Antibody Fv recognition of a bacterial TusA family sulfurtransferase

The target is a bacterial sulfurtransferase TusA family protein: MSSKDQTDSVKTAPSPSVEAATLVPDVRLDAGLSGCGELTLLIFQAMKQLAPGQTLEVLAYDLAASVDIPAWCRQTRNSLLITDLATRPQRFVIQKQR

The starting Fv (each chain numbered sequentially; residues not marked VH or VL are the target's): VH: QVQLQQSRAELARPGASVKMSCKASGYTSDIYLIQWVKQRPGQALEWIGYILNHGDFSKNNQKFKDKATLTADKSSSTAYMQLSSLTSDDSAVYYCARHYSSSLYWGQGTTLTVSS VL: DIVLTQSPAILSVTPGDSVSLSCRASQSIRNHLHWYQQRSHESPRLLITYASTLQSGIPSRFSGNGSGTDFTLNINSVETEDFGMYFCQQSSSYPLTFGGGTKLEIK

Structure prediction before any mutation:
Amino acid sequence: MSSKDQTDSVKTAPSPSVEAATLVPDVRLDAGLSGCGELTLLIFQAMKQLAPGQTLEVLAYDLAASVDIPAWCRQTRNSLLITDLATRPQRFVIQKQR
Amino acid sequence: QVQLQQSRAELARPGASVKMSCKASGYTSDIYLIQWVKQRPGQALEWIGYILNHGDFSKNNQKFKDKATLTADKSSSTAYMQLSSLTSDDSAVYYCARHYSSSLYWGQGTTLTVSS
Amino acid sequence: DIVLTQSPAILSVTPGDSVSLSCRASQSIRNHLHWYQQRSHESPRLLITYASTLQSGIPSRFSGNGSGTDFTLNINSVETEDFGMYFCQQSSSYPLTFGGGTKLEIK
């Protein structure tokens, strides 16, 4: 998969790190000791509870989440606002797009 | 802190059904998994399945597909497991468990005894 | 289904001994292996997640290692409260499965 951003222009969007740091997520998902591939399924199920623009916080215990969640967001065209890999569990905030 | 309170011990006859509960303390806005496991005396744990606390999604071990039905009521923070067509093989302790923050919380277990 | 084979089935030791418990998976489960302790008449207690991550409140004499198919739980200098059953559990593939257990007992 090429990481070219040729089709998606980054406009003058506000700094994601500042707004994301103060963001209170609309829904929180604790993924637990879910199996391989289950993490993205659980995210998909949780996202059904959200309207576009709302945010989902994901707590993930599998360290593969740092690869799997960004890839899932890219594939599904949802915005990954926060990636906190220093905490255990690791923390991700995803904004539902359309 | 998180506590999981399971319903009291059950005594049932073969062929009957029982429904046991697992009440989680905590915030109802979170989505989390309630895991269910079975343990017969002196034996290992068997994974029955999990249900998301909002009740709209679950995953069952195929071995228990026709035996155990998982449901949940988000407003009461309670998950349920119904066991049907009971046999003596269903006599066991049944546990529910939930992750919260970096910890795994277990209910105290519900003992089911199936006897004629 | 992924089969987890634990060995030995029974491990008889004296307090102060150091021991290693084995868990072998029937196929690669990467690091998706978790260890539990269960004392008599108690609920299971999570010790280690993802092969090597020690859980909060678990004494540092417990450690885990391994990846792929071969995993080890180590207990350095067994204490009297450590006697009981130890189970491994995999979360690589559904259904989730547990090993048959190792009983750690006093010699």
């Amino acid at each position: 998969m090429s990481s070219k951003d040729q089709t998606d222009s980054v406009k003058t969007a506000p700094s994601p790190s500042v707004e994301a740091a103060t963001l209170v997520p609309d829904v929180r998902l604790d993924a637990g000791l879910s199996g391989c591939g289950e993490l993205t399924l659980l995210i998909f199920q949780a996202m059904k509870q959200l309207a576009p623009g709302q945010t989902l916080e994901v707590l993930a215990y599998d360290l593969a989440a740092s690869v799997d969640i960004p890839a899932w967001c890219r594939q599904t065209r949802n915005s990954l606002l926060i990636t906190d890999l220093a905490t255990r569990p690791q923390r991700f905030v995803i904004q539902k797009q359309r | 802190q998180v506590q999981l309170q399971q319903s009291r011990a059950e005594l049932a006859r073969p062929g009957a059904s029982v429904k046991m509960s697992c009440k989680a303390s905590g915030y109802t806005s979170d989505i989390y998994l309630i895991q269910w496991v079975k343990q017969r005396p002196g034996q290992a744990l068997e994974w029955i399945g999990y249900i998301l606390n909002h009740g709209d999604f679950s995953k069952n071990n195929q071995k228990f597909k026709d035996k155990a039905t998982l449901t949940a009521d988000k407003s009461s923070s309670t998950a349920y497991m119904q066991l049907s067509s009971l046999t003596s093989d269903d006599s066991a302790v049944y546990y529910c468990a939930r992750h919260y923050s970096s910890s795994l919380y277990w209910g105290q277990g519900t003992t089911l005894t199936v006897s004629s | 289904d992924i089969v987890l084979t634990q060995s030995p089935a029974i491990l008889s030791v004296t307090p102060g001994d150091s021991v290693s418990l084995s868990c072998r998976a029937s196929q690669s489960i990467r690091n998706h292996l978790h260890w539990y302790q269960q004392r008599s008449h108690e609920s299971p207690r999570l010790l280690i997640t993802y092969a090597s991550t020690l859980q909060s409140g678990i004494p540092s004499r417990f450690s885990g290692n391994g990846s792929g198919t071969d995993f080890t739980l180590n207990i350095n200098s067994v204490e009297t409260e450590d006697f009981g059953m130890y189970f491994c559990q995999q979360s690589s593939s559904y259904p989730l499965t547990f090993g048959g257990g190792t009983k750690l007992e006093i010699k």

Nothing here was tested in the laboratory, and all structures and binding outcomes are computed predictions.

1. The first design carries VH L52G + VH Y100F. In the starting Fv, the first incumbent, VH Leu52 (CDR-H2) rests on the target's helical Leu42, and VH Tyr100 (CDR-H3) grazes Asp30. The pair is predicted to be severely damaging. No reliable pose emerges, so contacts cannot explain the result, though glycine may leave a cavity or loosen the loop.

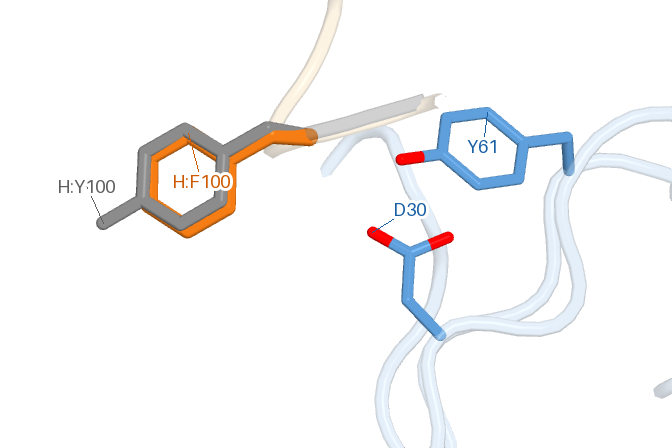
VH Y100F overlaid on the incumbent's pose near Asp30 and Tyr61, with the old side chain gray, the new one orange and target residues blue. Only one of the repeated predictions is pictured each time, with dashes for its possible hydrogen bonds; some don't hold up in repeat predictions, and the text doesn't count them.

2. VH S101V + VL H34V replaces a CDR-H3 serine that skims Asp30 and a CDR-L1 histidine that packs against Leu33. The change is predicted to be damaging. VH Val101 forms a backbone hydrogen bond to Tyr61, but VL Val34 hardly reaches Leu33, and VL His32 and VL Ser91 lose hold of Cys36. A looser grip on this target loop is a plausible cause.

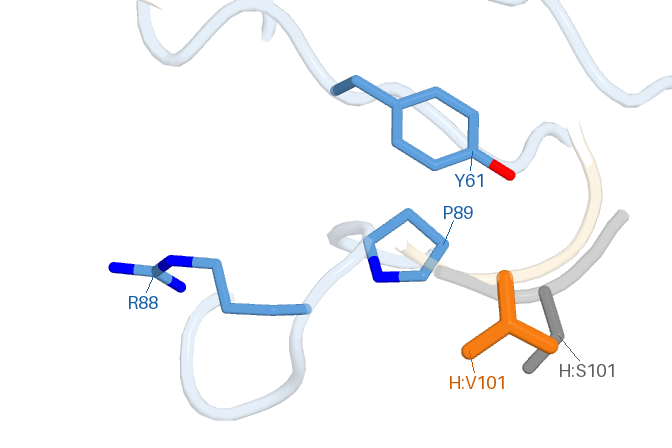
VH S101V beside target Tyr61, Arg88 and Pro89.

3. VH S102G removes a CDR-H3 side chain in marginal contact with Tyr61, Arg88 and Pro89. This edit is predicted to be advantageous, and the design becomes the incumbent. The VH Gly102 backbone hydrogen-bonds to Asp30 and Tyr61, and that of VH Ser101 to Asp30, although VH Ile31 loses its backbone bond there. Glycine's small size and flexibility probably let the main chain approach these polar partners.

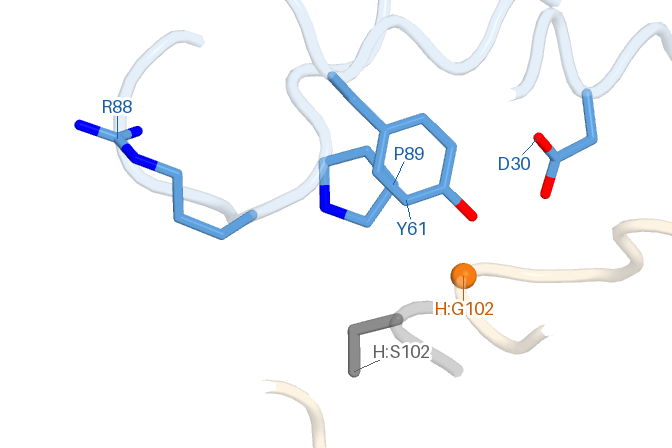
VH S102G with target Asp30, Tyr61, Arg88 and Pro89.

4. VL H34I + VL Y50H alters two neighbours of Leu33. VL His34 packs on it, while VL Tyr50 (CDR-L2) lies against Leu33, Tyr61 and Asp62 and hydrogen-bonds to the Ser34 backbone. Together the edits are predicted to be heavily damaging. VL Ile34 still meets Leu33, but VL His50 keeps only Tyr61, suggesting that the smaller ring cannot bridge the two target loops.

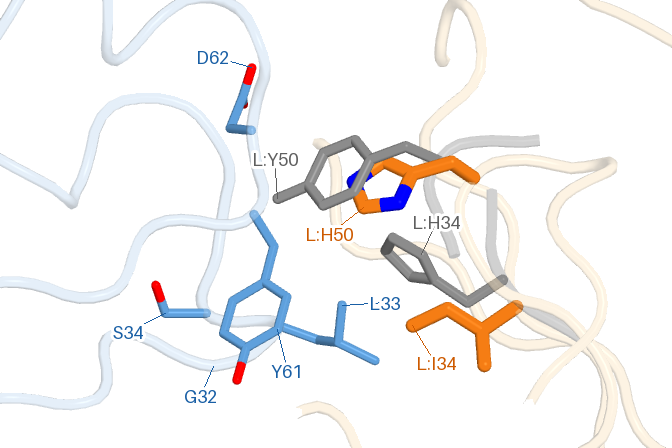
VL Y50H and VL H34I among target Leu33, Ser34, Tyr61 and Asp62.

5. In VH S101P + VL H34N, the outgoing serine bonds to Asp30 through its backbone, and the histidine leans on Leu33. The result is predicted to be severely damaging, and the complex cannot be modelled with confidence. Proline lacks an amide hydrogen to donate and asparagine offers leucine little nonpolar surface, so either could be responsible.

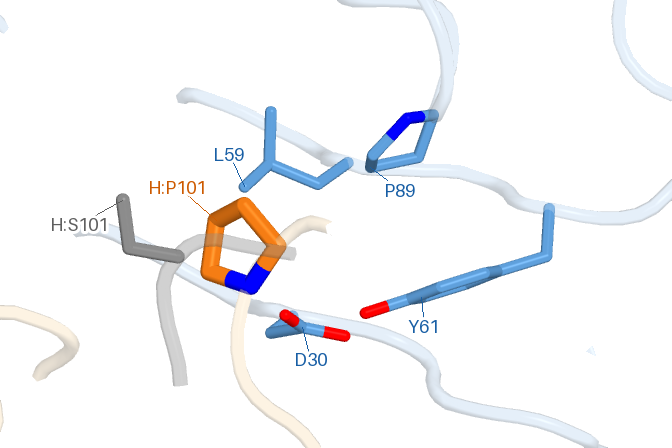
VH S101P overlaid on the incumbent's pose near target Asp30, Leu59, Tyr61 and Pro89.

6. VH S101R + VL Y94D changes the same serine and a CDR-L3 tyrosine that packs on Gly35 and Glu38 and hydrogen-bonds to the Gly35 backbone. The combination is predicted to be tolerated, leaving the incumbent in place. VH Arg101 sits near Arg28 and VL Asp94 near Glu38, pairing like charges at no evident cost. The backbone bond to Asp30 survives, perhaps mattering more than the side chain.

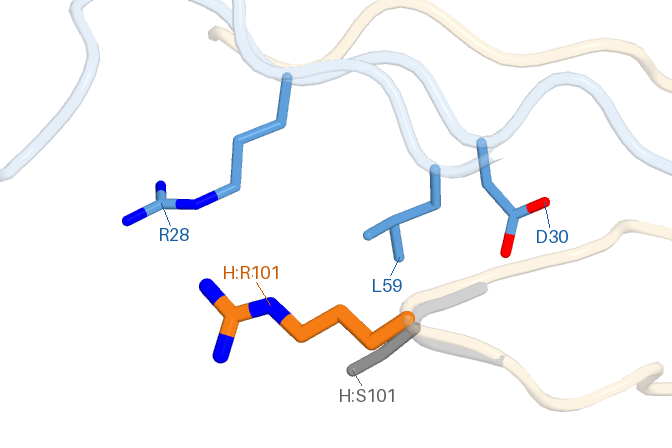
VH S101R near target Arg28, Asp30 and Leu59.

7. VH S29R + VH D30T replaces two CDR-H1 residues that only brush Arg28, on a target strand. Predicted to be advantageous, the pair is carried forward. VH Arg29 hydrogen-bonds to the backbone of Pro25 and Asp26 and pairs main chain to main chain with Arg28, against which VH Thr30 packs. VH Ile31 regains its bond to Asp30, while CDR-H3 gives up some backbone bonds. Fuller pairing along the strand likely explains the gain, though neither edit is tested alone.

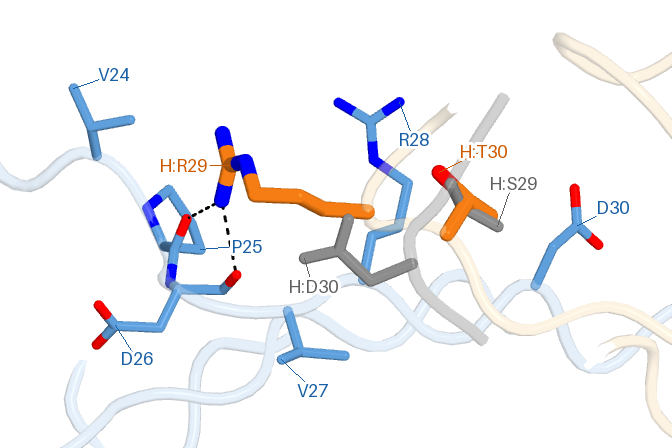
VH S29R and VH D30T along target Pro25, Asp26, Val27 and Arg28.

8. VH Y100N + VL H32Y exchanges the tyrosine grazing Asp30 and a CDR-L1 histidine that packs on Cys36 and hydrogen-bonds to Asp62. This design is predicted to be advantageous and takes over as incumbent. VL Tyr32 retains the hydrogen bond and covers Gly35, Cys36 and Asp62, probably because its larger ring fills the site better. VH Asn100 stays peripheral. Elsewhere, VH Ser101 bonds to Arg28 and Asp30, and VH Lys59 loses its salt bridge with Glu38.

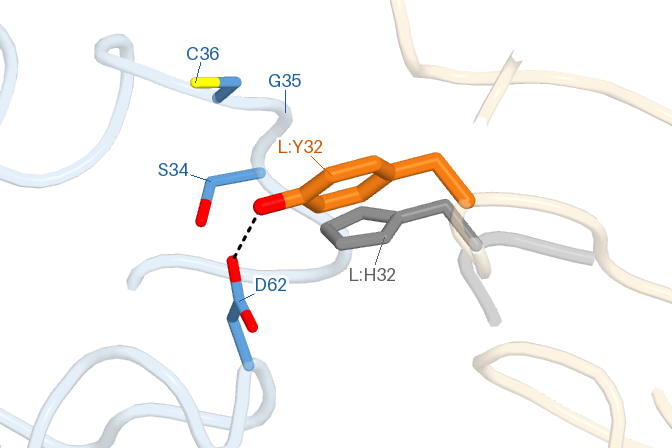
VL H32Y with target Ser34, Gly35, Cys36 and Asp62.

9. VH L52H + VL Y32L replaces a leucine now only skimming Leu42 and Gln45, along with the tyrosine spanning Gly35, Cys36 and Asp62. The pair is predicted to be strongly damaging. VL Leu32 makes faint contact and cannot hydrogen-bond to Asp62, a likely source of the loss. VH His52 may share the blame, since neighbouring VH His54 and VH Ile31 both leave Gln49.

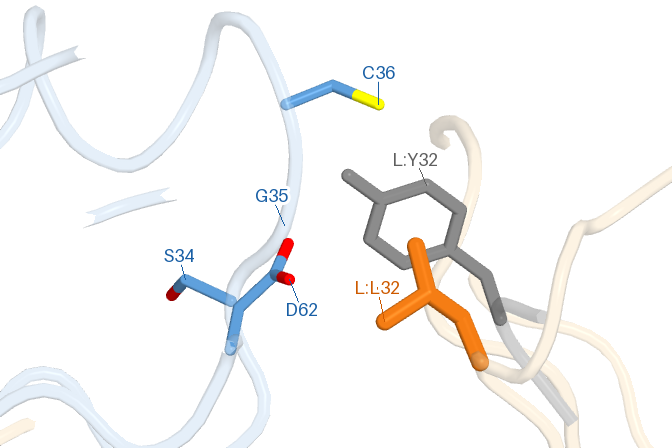
VL Y32L with target Ser34, Gly35, Cys36 and Asp62.

10. VH D56T edits a CDR-H2 aspartate at the fringe of Gln49. It is predicted to be tolerated, with no gain over the incumbent. The threonine finds no lasting partner, so this rim position seems to contribute little.

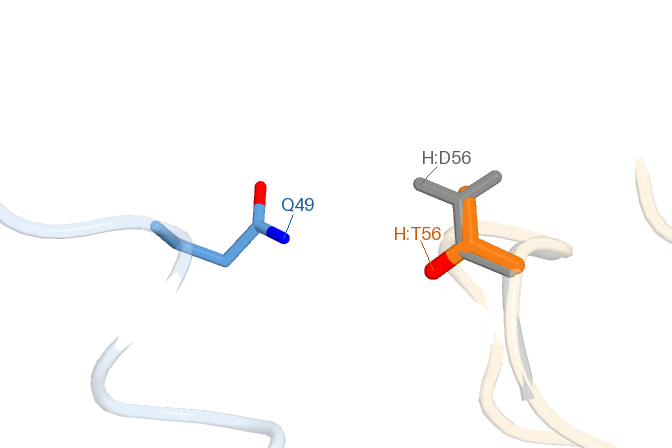
VH D56T near target Gln49.

11. VL Y50M + VL Y94F replaces the tyrosine bridging Leu33, Ser34, Tyr61 and Asp62, and the one now hydrogen-bonded to Glu38. The outcome is predicted to be damaging. VL Phe94 packs on Glu38 without the hydrogen bond, and VL Met50 merely grazes Tyr61, Asp62 and Leu63. Since design 6 accommodates aspartate at VL 94, the loss of ring and hydroxyl at VL 50 is the likelier cause.

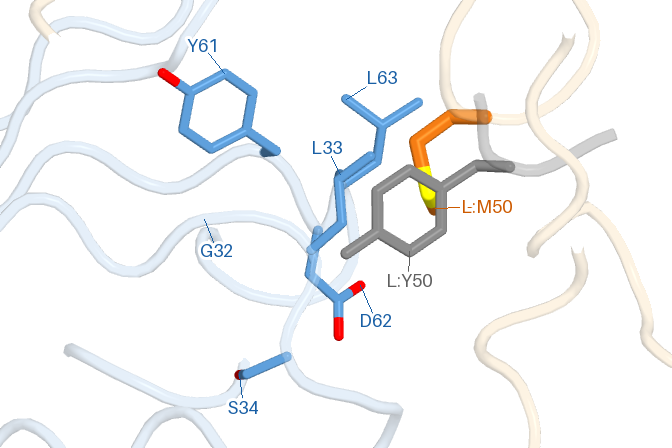
VL Y50M among target Leu33, Ser34, Tyr61, Asp62 and Leu63.

12. VH S103W + VL T49D changes a CDR-H3 serine at the edge of Tyr61 and a framework threonine touching Leu33. The edits are predicted to be tolerated but are not kept. VL Asp49 preserves the Leu33 contact and adds a salt bridge with Arg88, while VH Trp103 remains largely unengaged. The cost of desolvating the charges may cancel the bridge's benefit.

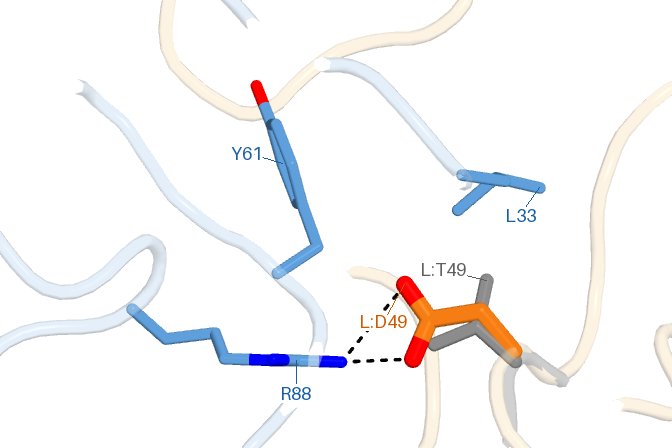
VL T49D with target Leu33, Tyr61 and Arg88.

13. VH Y50L + VL Y50N removes a tyrosine from each chain. VH Tyr50 (CDR-H2) hydrogen-bonds to Glu38 and packs on Leu42, and VL Tyr50 bridges the Leu33 and Tyr61 loops. Losing both is predicted to be damaging. Neither replacement keeps a steady contact, presumably for lack of reach, and VL Leu46 also leaves Leu33. The share of each edit is unresolved.

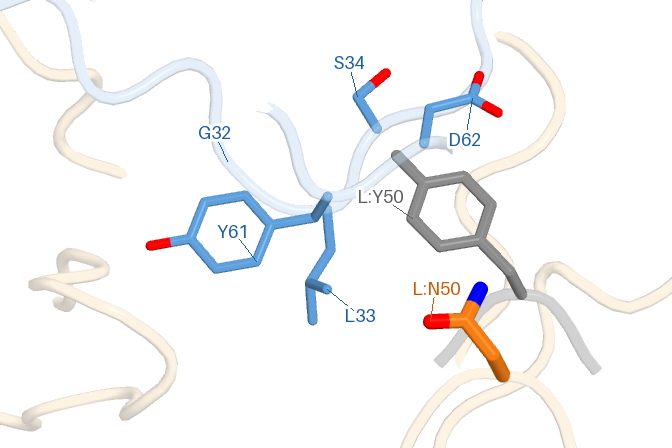
VL Y50N near target Leu33, Ser34, Tyr61 and Asp62.

14. VH N100Y restores the original residue in place of an asparagine that lightly touches Asp30 and Tyr61. The reversal is predicted to be neutral, and the incumbent stands. The tyrosine again only skims Asp30, and VH Ser101 loses its hydrogen bonds without apparent penalty. This points to VL H32Y as the main source of the gain in design 8.

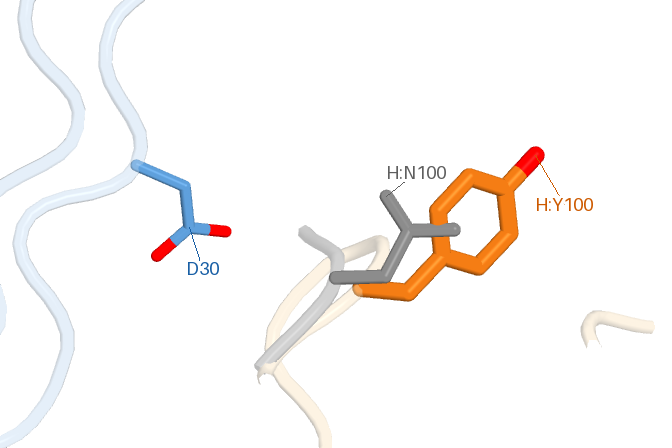
VH N100Y beside target Asp30.

15. VL S91A trims a CDR-L3 serine lying loosely along the loop from Leu33 to Cys36. The edit is predicted to be tolerated and is not adopted. VL Ala91 makes a main-chain hydrogen bond with Cys36 and the VH Lys59 salt bridge with Glu38 returns, but VL Tyr50 loses its bond to Ser34 and VL Tyr32 its contact with Gly35. These shifts appear to balance.

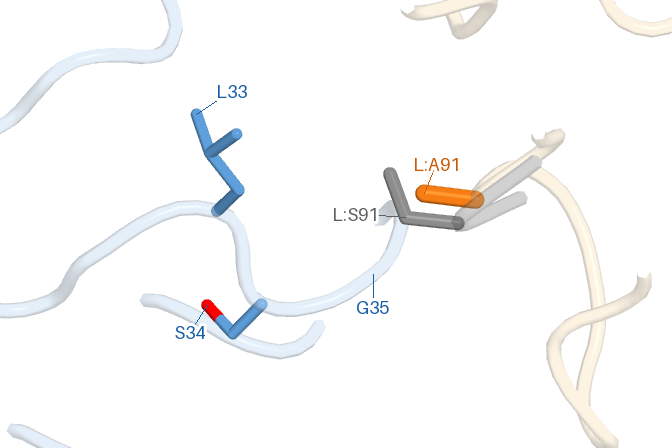
VL S91A beside target Leu33, Ser34 and Gly35.

16. VL R30L replaces a CDR-L1 arginine that rests against Cys36. Binding is predicted to be essentially unchanged, so the incumbent remains. The leucine has no steady target contact, implying that the arginine's packing is dispensable.

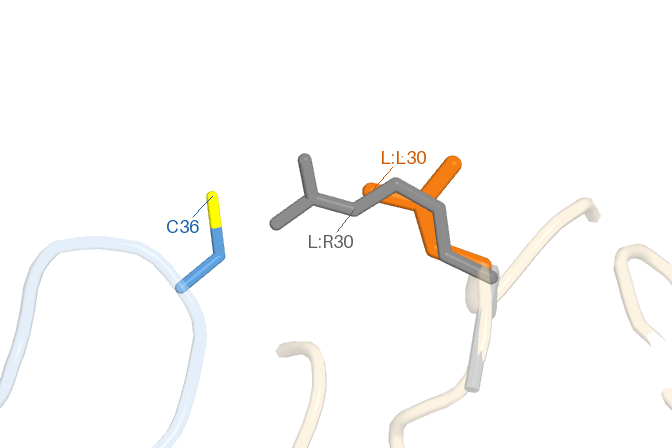
VL R30L near target Cys36.

Design 8 is the best overall and is predicted to bind far better than the starting Fv. It carries VH S29R + VH D30T + VH Y100N + VH S102G + VL H32Y: VH: QVQLQQSRAELARPGASVKMSCKASGYTRTIYLIQWVKQRPGQALEWIGYILNHGDFSKNNQKFKDKATLTADKSSSTAYMQLSSLTSDDSAVYYCARHNSGSLYWGQGTTLTVSS VL: DIVLTQSPAILSVTPGDSVSLSCRASQSIRNYLHWYQQRSHESPRLLITYASTLQSGIPSRFSGNGSGTDFTLNINSVETEDFGMYFCQQSSSYPLTFGGGTKLEIK

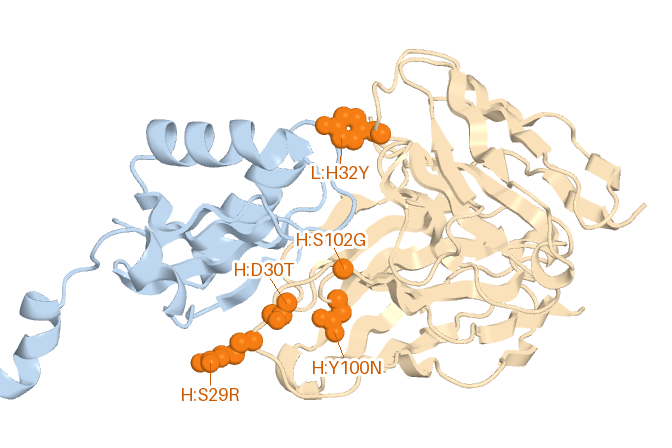
The final complex, with the target pale blue, the Fv pale orange and side chains that differ from the start as orange spheres.

The predictions favor a binder that meets the target's loops with tyrosines and its strand with main-chain hydrogen bonds. Tyrosine at VL 32 covers Gly35 and Cys36 and bonds to Asp62, while tyrosine at VL 50 joins Leu33 and Ser34 to Tyr61 and Asp62. VL His34 and VH His99 help enclose Leu33. VH Arg29, VH Thr30 and VH Ile31 line the strand around Arg28, and glycine at VH 102 appears to bring CDR-H3 close. The helix is met by VH Tyr50 at Glu38 and Leu42, and by nonpolar VH Leu33 and VH Phe57 around Leu41, Leu42 and Gln45.

The predictions argue against smaller or nonaromatic replacements for the tyrosines at VL 32, VL 50 and VH 50, and against altering VL His34 or VH Leu52, although all this evidence comes from paired edits. Proline at VH 101 is similarly suspect. VH 56, VH 100, VH 103, VL 30, VL 49, VL 91 and VL 94 allow some variation, and added bulk or a new salt bridge at the rim brings no predicted benefit.